The target is a DUF1871 family protein from an Ignavibacteria bacterium, possibly a single domain of it.

Target sequence: MSKYLFNKINEILARWNPLDVPHFIASDEYKSYVNDIVSQGKDFDKIRSELKRILVDQMGLTFSDDIPEHSLDLDNVAKEIFNVL

Starting nanobody (VHH), numbered sequentially along the chain: QVKLEESGGGSVQTGGSLRLTCAASGRTSDILFMGWFRQAPGKEREFVSGILLKSGTIGYADSVKGRFTISRDNAKNTVDLQMNSLKPEDTAIYYCAALVRDRELNFREFRYYWGQGTQVTVSS

A model of the two together, with the target as the first chain:
Amino acid sequence: MSKYLFNKINEILARWNPLDVPHFIASDEYKSYVNDIVSQGKDFDKIRSELKRILVDQMGLTFSDDIPEHSLDLDNVAKEIFNVL
Amino acid sequence: QVKLEESGGGSVQTGGSLRLTCAASGRTSDILFMGWFRQAPGKEREFVSGILLKSGTIGYADSVKGRFTISRDNAKNTVDLQMNSLKPEDTAIYYCAALVRDRELNFREFRYYWGQGTQVTVSS
């Protein structure tokens, strides 16, 4: 994976910032997930599923697809990632 | 509810050192982030340093990198800010902050709690 692609994905994750931490932390907190997300390939459903797994299993956040705000937030970030892959 | 108490502020000369401590009490198991912000007279409150308690990820504002070090003691629910090579520009009220997950909030809803602040004054 190129440095350019890594940085583009990390910038998206840091702006998404699901933990709502200060940006000086956000720019480093999500780097470890970039490879896992990119390894899903250019497949929206796989990217979305991996982001959901990360939210719930790694970050311990409560998420439900039945809550429109949750689903829209995840769809938006998954779409951003899909578009740069 | 989370309560934060700062200590360790004071006056020092340029080049000096101070160590700030923030102690958290109450529902501390829900704290996701602890850190320090500061506000100089006539300026907006700005981020100084913080730590994500689960991952251990640490952030510093560019203006303090290499001079300030944040650390935590899980047993005491404290975070410390060691401030070295202090400059007059570091003069401010330093506030401890905690980002807390409210159990009644869903994804992306968090609450910041703030200490009362401790004065740091760095003279020429």

All structures and binding outcomes here are computer predictions, not measurements.

The variant R101K/F107Y, with both edits in CDR3, is predicted to bind about as well as the starting design. Lys101 keeps arginine's hydrogen bond to the backbone of target Gly60, loses the one to Met59 and rests against Leu61. Tyr107 retains most of phenylalanine's packing, including target Leu55, Leu61 and His70, and adds hydrogen bonds to Trp16 and Asp73. These bring no net gain, and the starting design remains the baseline.

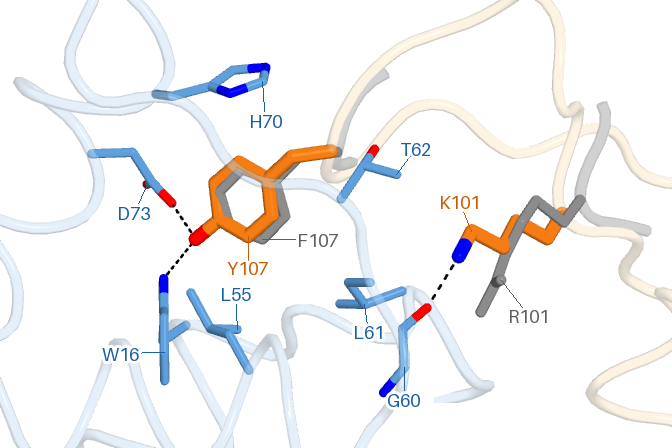
R101K/F107Y near target Trp16, Gly60, Leu61 and Asp73, with old side chains gray, new ones orange and target residues blue. These views use one predicted model apiece and draw its polar contacts as dashes; the text follows the consensus of the predictions, so the two can differ.

K54R/L99K is expected to enhance affinity. In CDR2, Arg54 preserves the hydrogen bond to the backbone of target Gln58 and adds packing against Met59. In CDR3, Leu99 only grazed the target loop from Leu19 to Val21, whereas Lys99 hydrogen-bonds to the Leu19 and Asp20 backbone and forms a salt bridge with Asp20. A cation suits that acidic spot, though either edit could be responsible. Both enter the baseline.

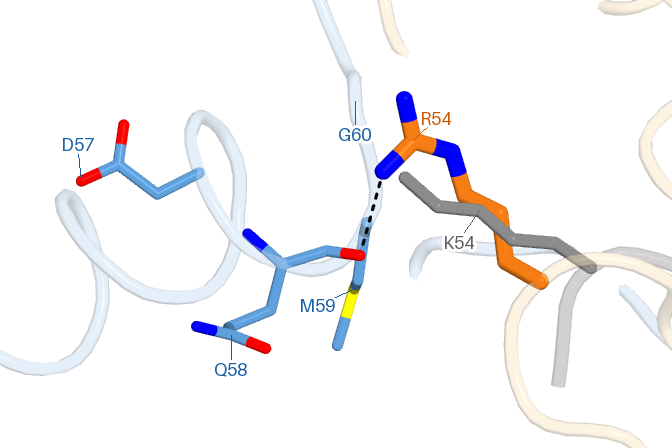
K54R beside target Gln58 and Met59.

The modelled interface deteriorates with S55D. This CDR2 serine donated a hydrogen bond to target Glu29, and aspartate instead sets one negative charge beside another. Binder Arg54 gains a salt bridge to Glu29 but leaves Met59. Repulsion is the likely cause, and Ser55 stays.

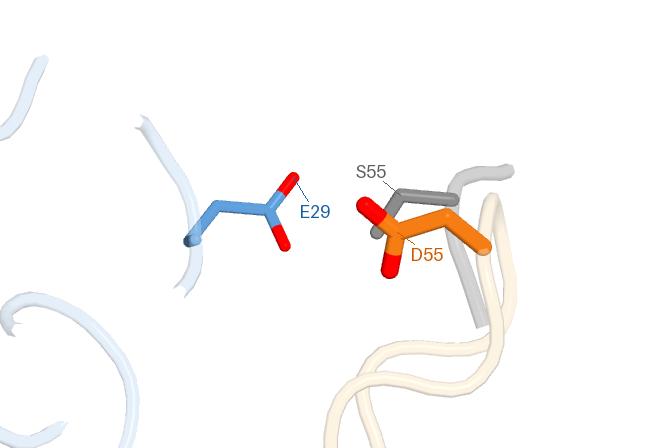
S55D next to target Glu29.

G59I, in CDR2, is predicted to be very harmful. Glycine lightly brushes target Phe24 and Ile25, and with isoleucine there the nanobody cannot be placed reliably. A branched side chain may simply not fit, so the glycine is kept.

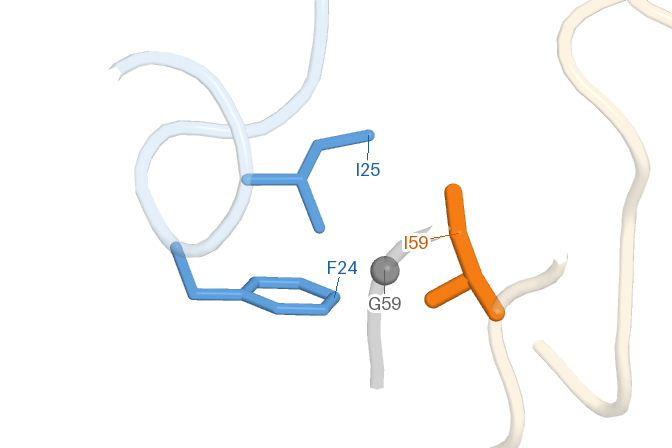
G59I with target Phe24 and Ile25.

L52F/F107D is predicted to bind far worse and is discarded. Binder Leu52, in CDR2, lay against target Leu19, Val21, Ile25 and Glu29, while Phe107 covered a patch including Leu55, Leu61, Phe63 and Asp73. The variant has no trustworthy binding mode to inspect. A rigid ring could crowd the first site, and a carboxylate is a poor match for the oily and acidic residues of the second, but the effects cannot be separated.

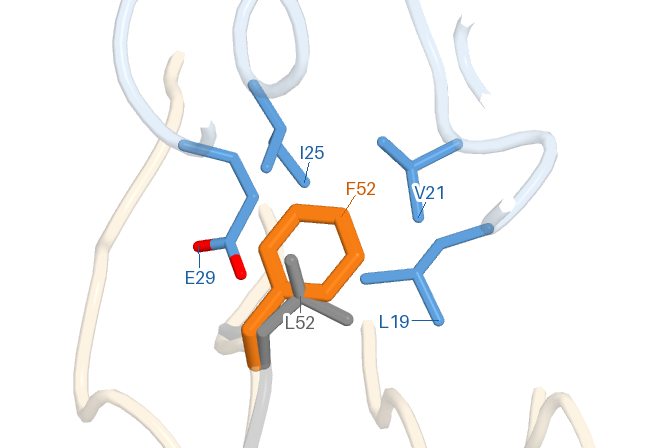
L52F, laid onto the earlier design's pose, with target Leu19, Val21, Ile25 and Glu29.

Expected affinity hardly moves with R54K/K99T. Lys54 still bonds to the backbone of target Gln58 but no longer leans on Met59. The short Thr99 gives up the salt bridge and backbone bonds at target Leu19 and Asp20. Those interactions therefore look dispensable, and the contacts alone do not explain the earlier gain from K54R/L99K. The baseline keeps Arg54 and Lys99.

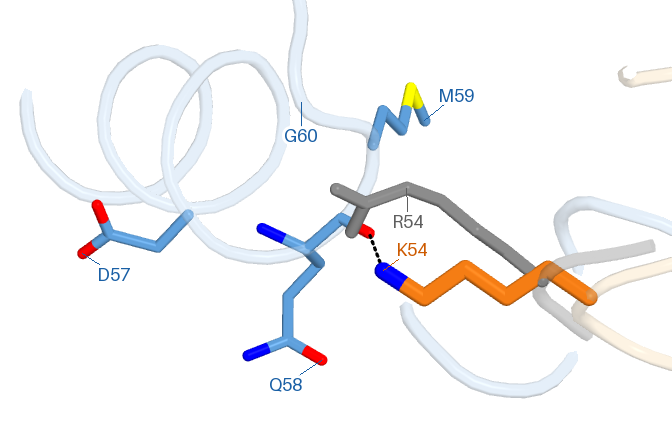
R54K beside target Gln58 and Met59.

With F33L, in CDR1, the modelled interface improves. Phenylalanine sat against target Pro22 and Ile25; leucine keeps Ile25 and trades Pro22 for Val21. Binder Lys99 also settles closer to target Asp20. A smaller, more flexible hydrophobic side chain seems to fit this nonpolar patch better, and Leu33 is carried forward.

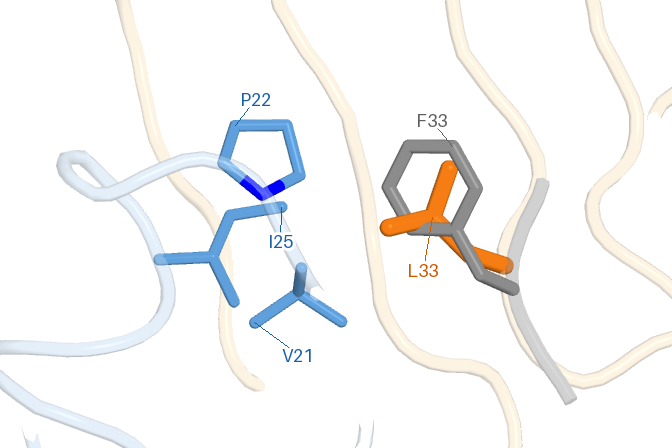
F33L against target Val21, Pro22 and Ile25.

The CDR2 pair T57R/G59V is expected to reduce affinity sharply. Thr57 had nestled against target Ile25, Asp28 and Glu29, hydrogen-bonding to the last, but the variant yields no dependable arrangement. Although arginine would complement those acids in charge, it is much longer. Valine also repeats the branching of G59I and might be sufficient to cause the loss. Neither edit is kept.

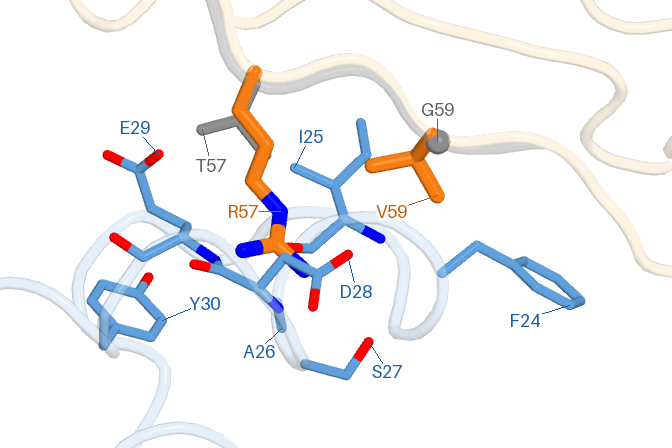
T57R/G59V, laid onto the earlier design's pose, with target Phe24, Ile25, Asp28 and Glu29.

On its own, L105F is predicted to be harmless. The CDR3 leucine had no lasting contact with the target, and phenylalanine only skims target Thr62. The ring apparently finds little surface to bury, and the baseline is unchanged.

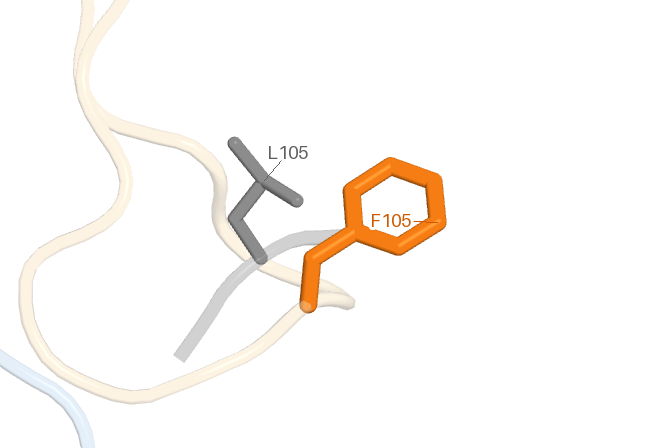
L105F, with no target residue close enough to be drawn.

L33V is predicted to bind worse. Valine, one carbon shorter, loses leucine's hold on target Val21 and Ile25. The loosening spreads, as binder Phe47 in the framework slips off Pro22 and Ile25, and binder Leu52 off Ile25. Position 33 appears to need enough reach to meet this patch, so leucine remains.

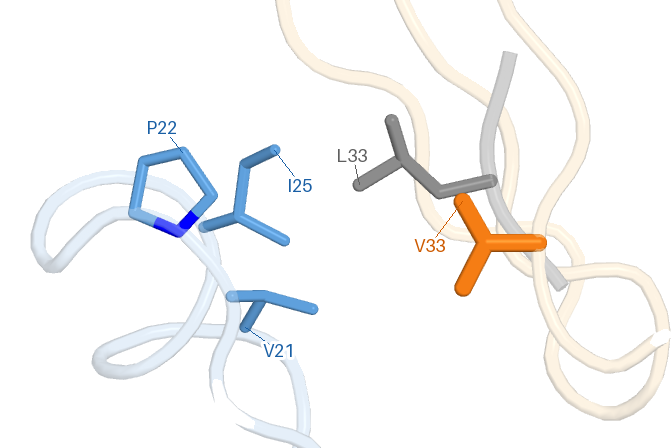
L33V with target Val21, Pro22 and Ile25.

R101L/L105F is predicted to be helpful. Leu101 gives up arginine's hydrogen bond to the backbone of target Gly60 and lies lightly against Gly60 and Leu61, while Phe105 makes no consistent contact. Since L105F alone changed little on this same baseline, R101L probably drives the gain, by itself or in combination. The sparse contacts do not show why, although leucine avoids the cost of partly burying a charge beside target Leu61. Both edits join the baseline.

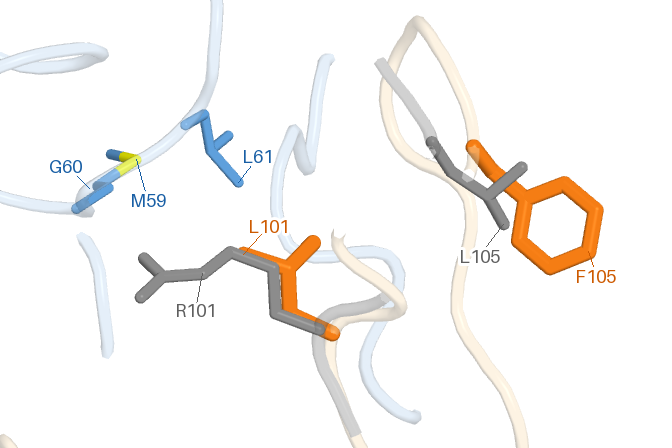
R101L/L105F near target Met59, Gly60 and Leu61.

The CDR2 variant G50L/I58L is expected to reduce affinity. Where glycine only just reached target Ile25, Leu50 presses against Pro22 and Ile25, and Leu58 loses isoleucine's faint contact with target Phe24 and Asp28. Meanwhile binder Leu33 comes away from Val21 and Ile25, and binder Phe47 from Pro22. The new side chain at 50 may displace its neighbors, though I58L could contribute. The pair is dropped.

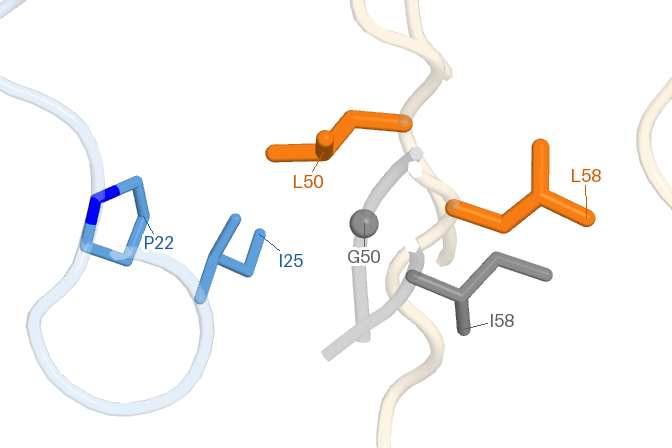
G50L/I58L with target Pro22 and Ile25.

Predicted binding is essentially unchanged by R54S/N106G. Ser54 no longer reaches the backbone of target Gln58, and Gly106 in CDR3 grazes target Thr62 just as asparagine did. Elsewhere, binder Arg103 picks up a bond to the backbone of target Gly60, while binder Phe110 leaves Leu61. Neither replaced side chain seems essential, and the baseline stands.

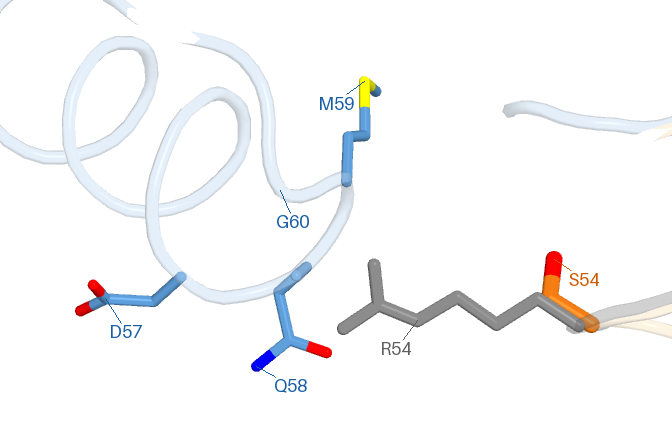
R54S beside target Gln58 and Met59.

With G50S, the modelled interface deteriorates severely. Serine, like glycine, makes only marginal contact with target Ile25, yet binder Leu33 again loses Val21 and Ile25, and binder Phe47 loses Pro22. The same losses with G50L/I58L suggest that a side chain at 50 disturbs the surrounding packing. Serine may fare worse because it offers a hydroxyl to an oily patch, with no compensating hydrophobic contact. Gly50 is retained.

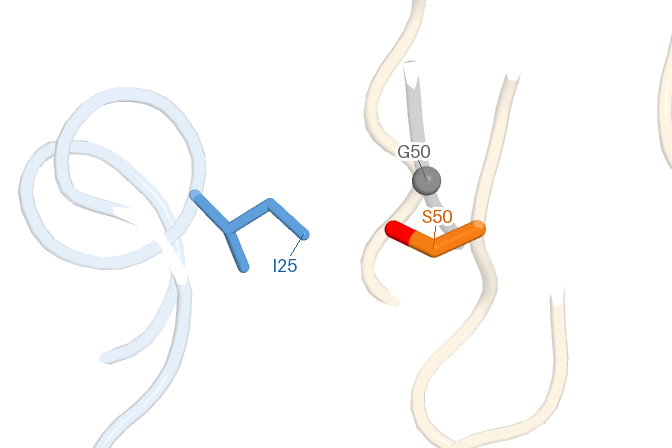
G50S next to target Ile25.

L52M is predicted to bind better. Methionine meets the same target residues as leucine, Val21, Ile25 and Glu29, while binder Leu33 loses touch with Val21. No new contact accounts for the gain, but an unbranched, flexible chain may follow this surface more closely. Met52 becomes part of the baseline.

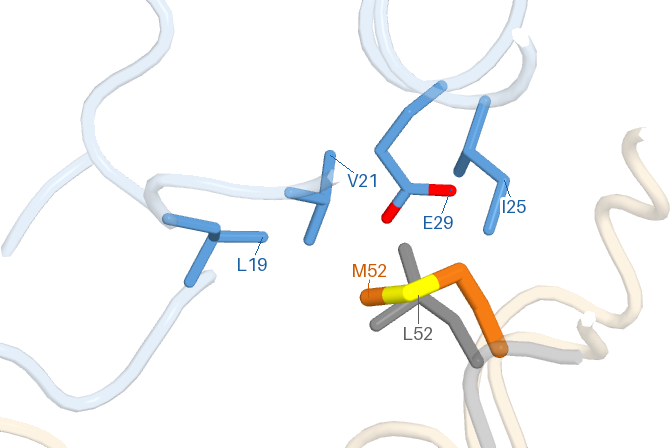
L52M against target Val21, Ile25 and Glu29.

A large drop in affinity is expected from M52I/T57Q. Ile52 keeps methionine's target partners, and Gln57 lies along target Ile25, Asp28 and Glu29 but lacks threonine's hydrogen bond to Glu29. So small a change in contacts does not explain the size of the drop. Branching near the backbone at 52 or extra length at 57 could strain the fit, and both edits are rejected.

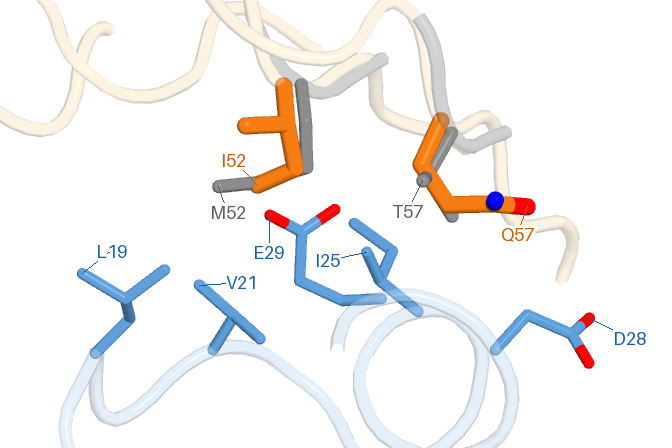
M52I/T57Q with target Val21, Ile25, Asp28 and Glu29.

L32R/T57E is predicted to be harmful. In CDR1, Arg32 exchanges leucine's packing against target Leu19 for a hydrogen bond to the Met59 backbone. Glu57 loses the hydrogen bond to target Glu29 and brings a negative charge close to Asp28. This repulsion echoes S55D, although the lost hydrophobic contact may matter too. The baseline keeps Leu32 and Thr57.

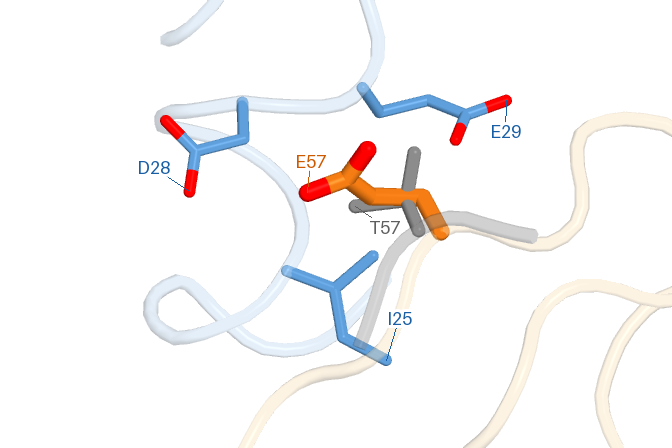
T57E beside target Asp28 and Glu29.

T57I/N106R leaves the modelled interface about as favorable as before. Ile57 stays against target Asp28 and Glu29 without the hydrogen bond, which suggests that threonine's compact, branched shape matters more than its hydroxyl. Arg106 merely brushes target Thr62, where the backbone of Asn106 had formed a hydrogen bond. The edits are not adopted.

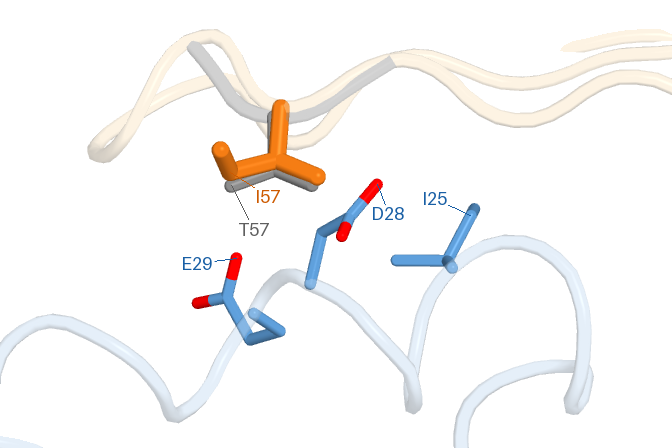
T57I with target Ile25, Asp28 and Glu29.

F105W/N106F is predicted to be neutral. Both binder positions lose their backbone hydrogen bonds to target Thr62. Trp105 remains only loosely near that residue, while Phe106 gains packing against target Ile67 and His70. The new packing may just offset the lost bonds, and the baseline is unchanged.

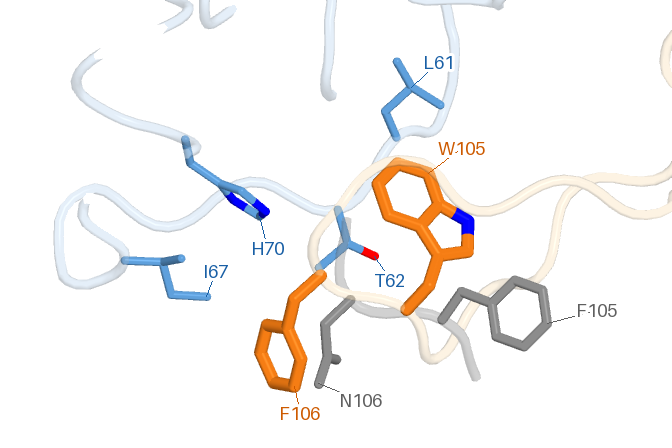
F105W/N106F near target Thr62, Ile67 and His70.

The best design overall carries F33L/L52M/K54R/L99K/R101L/L105F. It is predicted to bind far better than the starting nanobody, and its interface is modelled with confidence.

Final sequence: QVKLEESGGGSVQTGGSLRLTCAASGRTSDILLMGWFRQAPGKEREFVSGIMLRSGTIGYADSVKGRFTISRDNAKNTVDLQMNSLKPEDTAIYYCAAKVLDREFNFREFRYYWGQGTQVTVSS

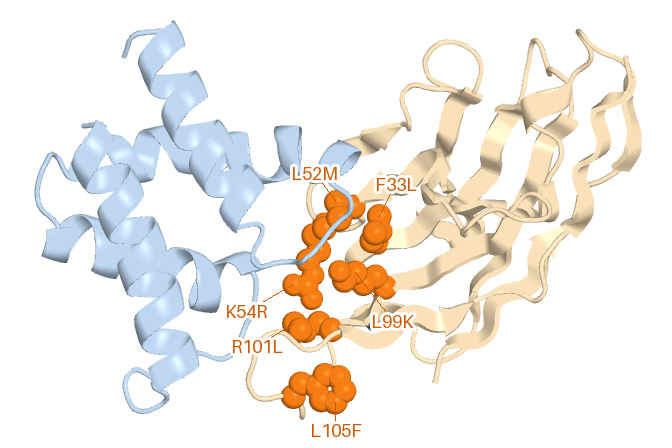
The whole final complex, with the target pale blue, the binder pale orange and side chains that differ from the start as orange spheres.

The predictions favor, above all, a close hydrophobic fit around target Val21, Pro22, Phe24 and Ile25. The binder supplies it with leucine at 33, flexible methionine at 52, and the framework residues Phe47 and Ala61, which were never edited. Shortening position 33 to valine is disfavored. Binder positions 50 and 59 are best left as glycine, since every variant with a side chain at either is predicted to bind worse.

Beside target Asp28 and Glu29, the models prefer small, uncharged binder residues: serine at 55 and a compact, branched residue such as threonine at 57. Acids at either position are best avoided. Longer side chains at 57 also appear only in unfavorable variants, though always alongside another edit.

In CDR3, the predictions favor leucine at 101, against target Leu61, and accept either phenylalanine or tyrosine at 107, near target His70. The unedited binder residues Arg108 and Phe110 provide a salt bridge to target Asp73 and packing against Leu19, Asp20 and Leu61. Binder Lys99 complements target Asp20 but seems replaceable, and binder positions 54, 105 and 106 tolerate varied side chains. Across these variants, predicted binding appears to depend more on side chains that fit, and on keeping like charges apart, than on adding hydrogen bonds.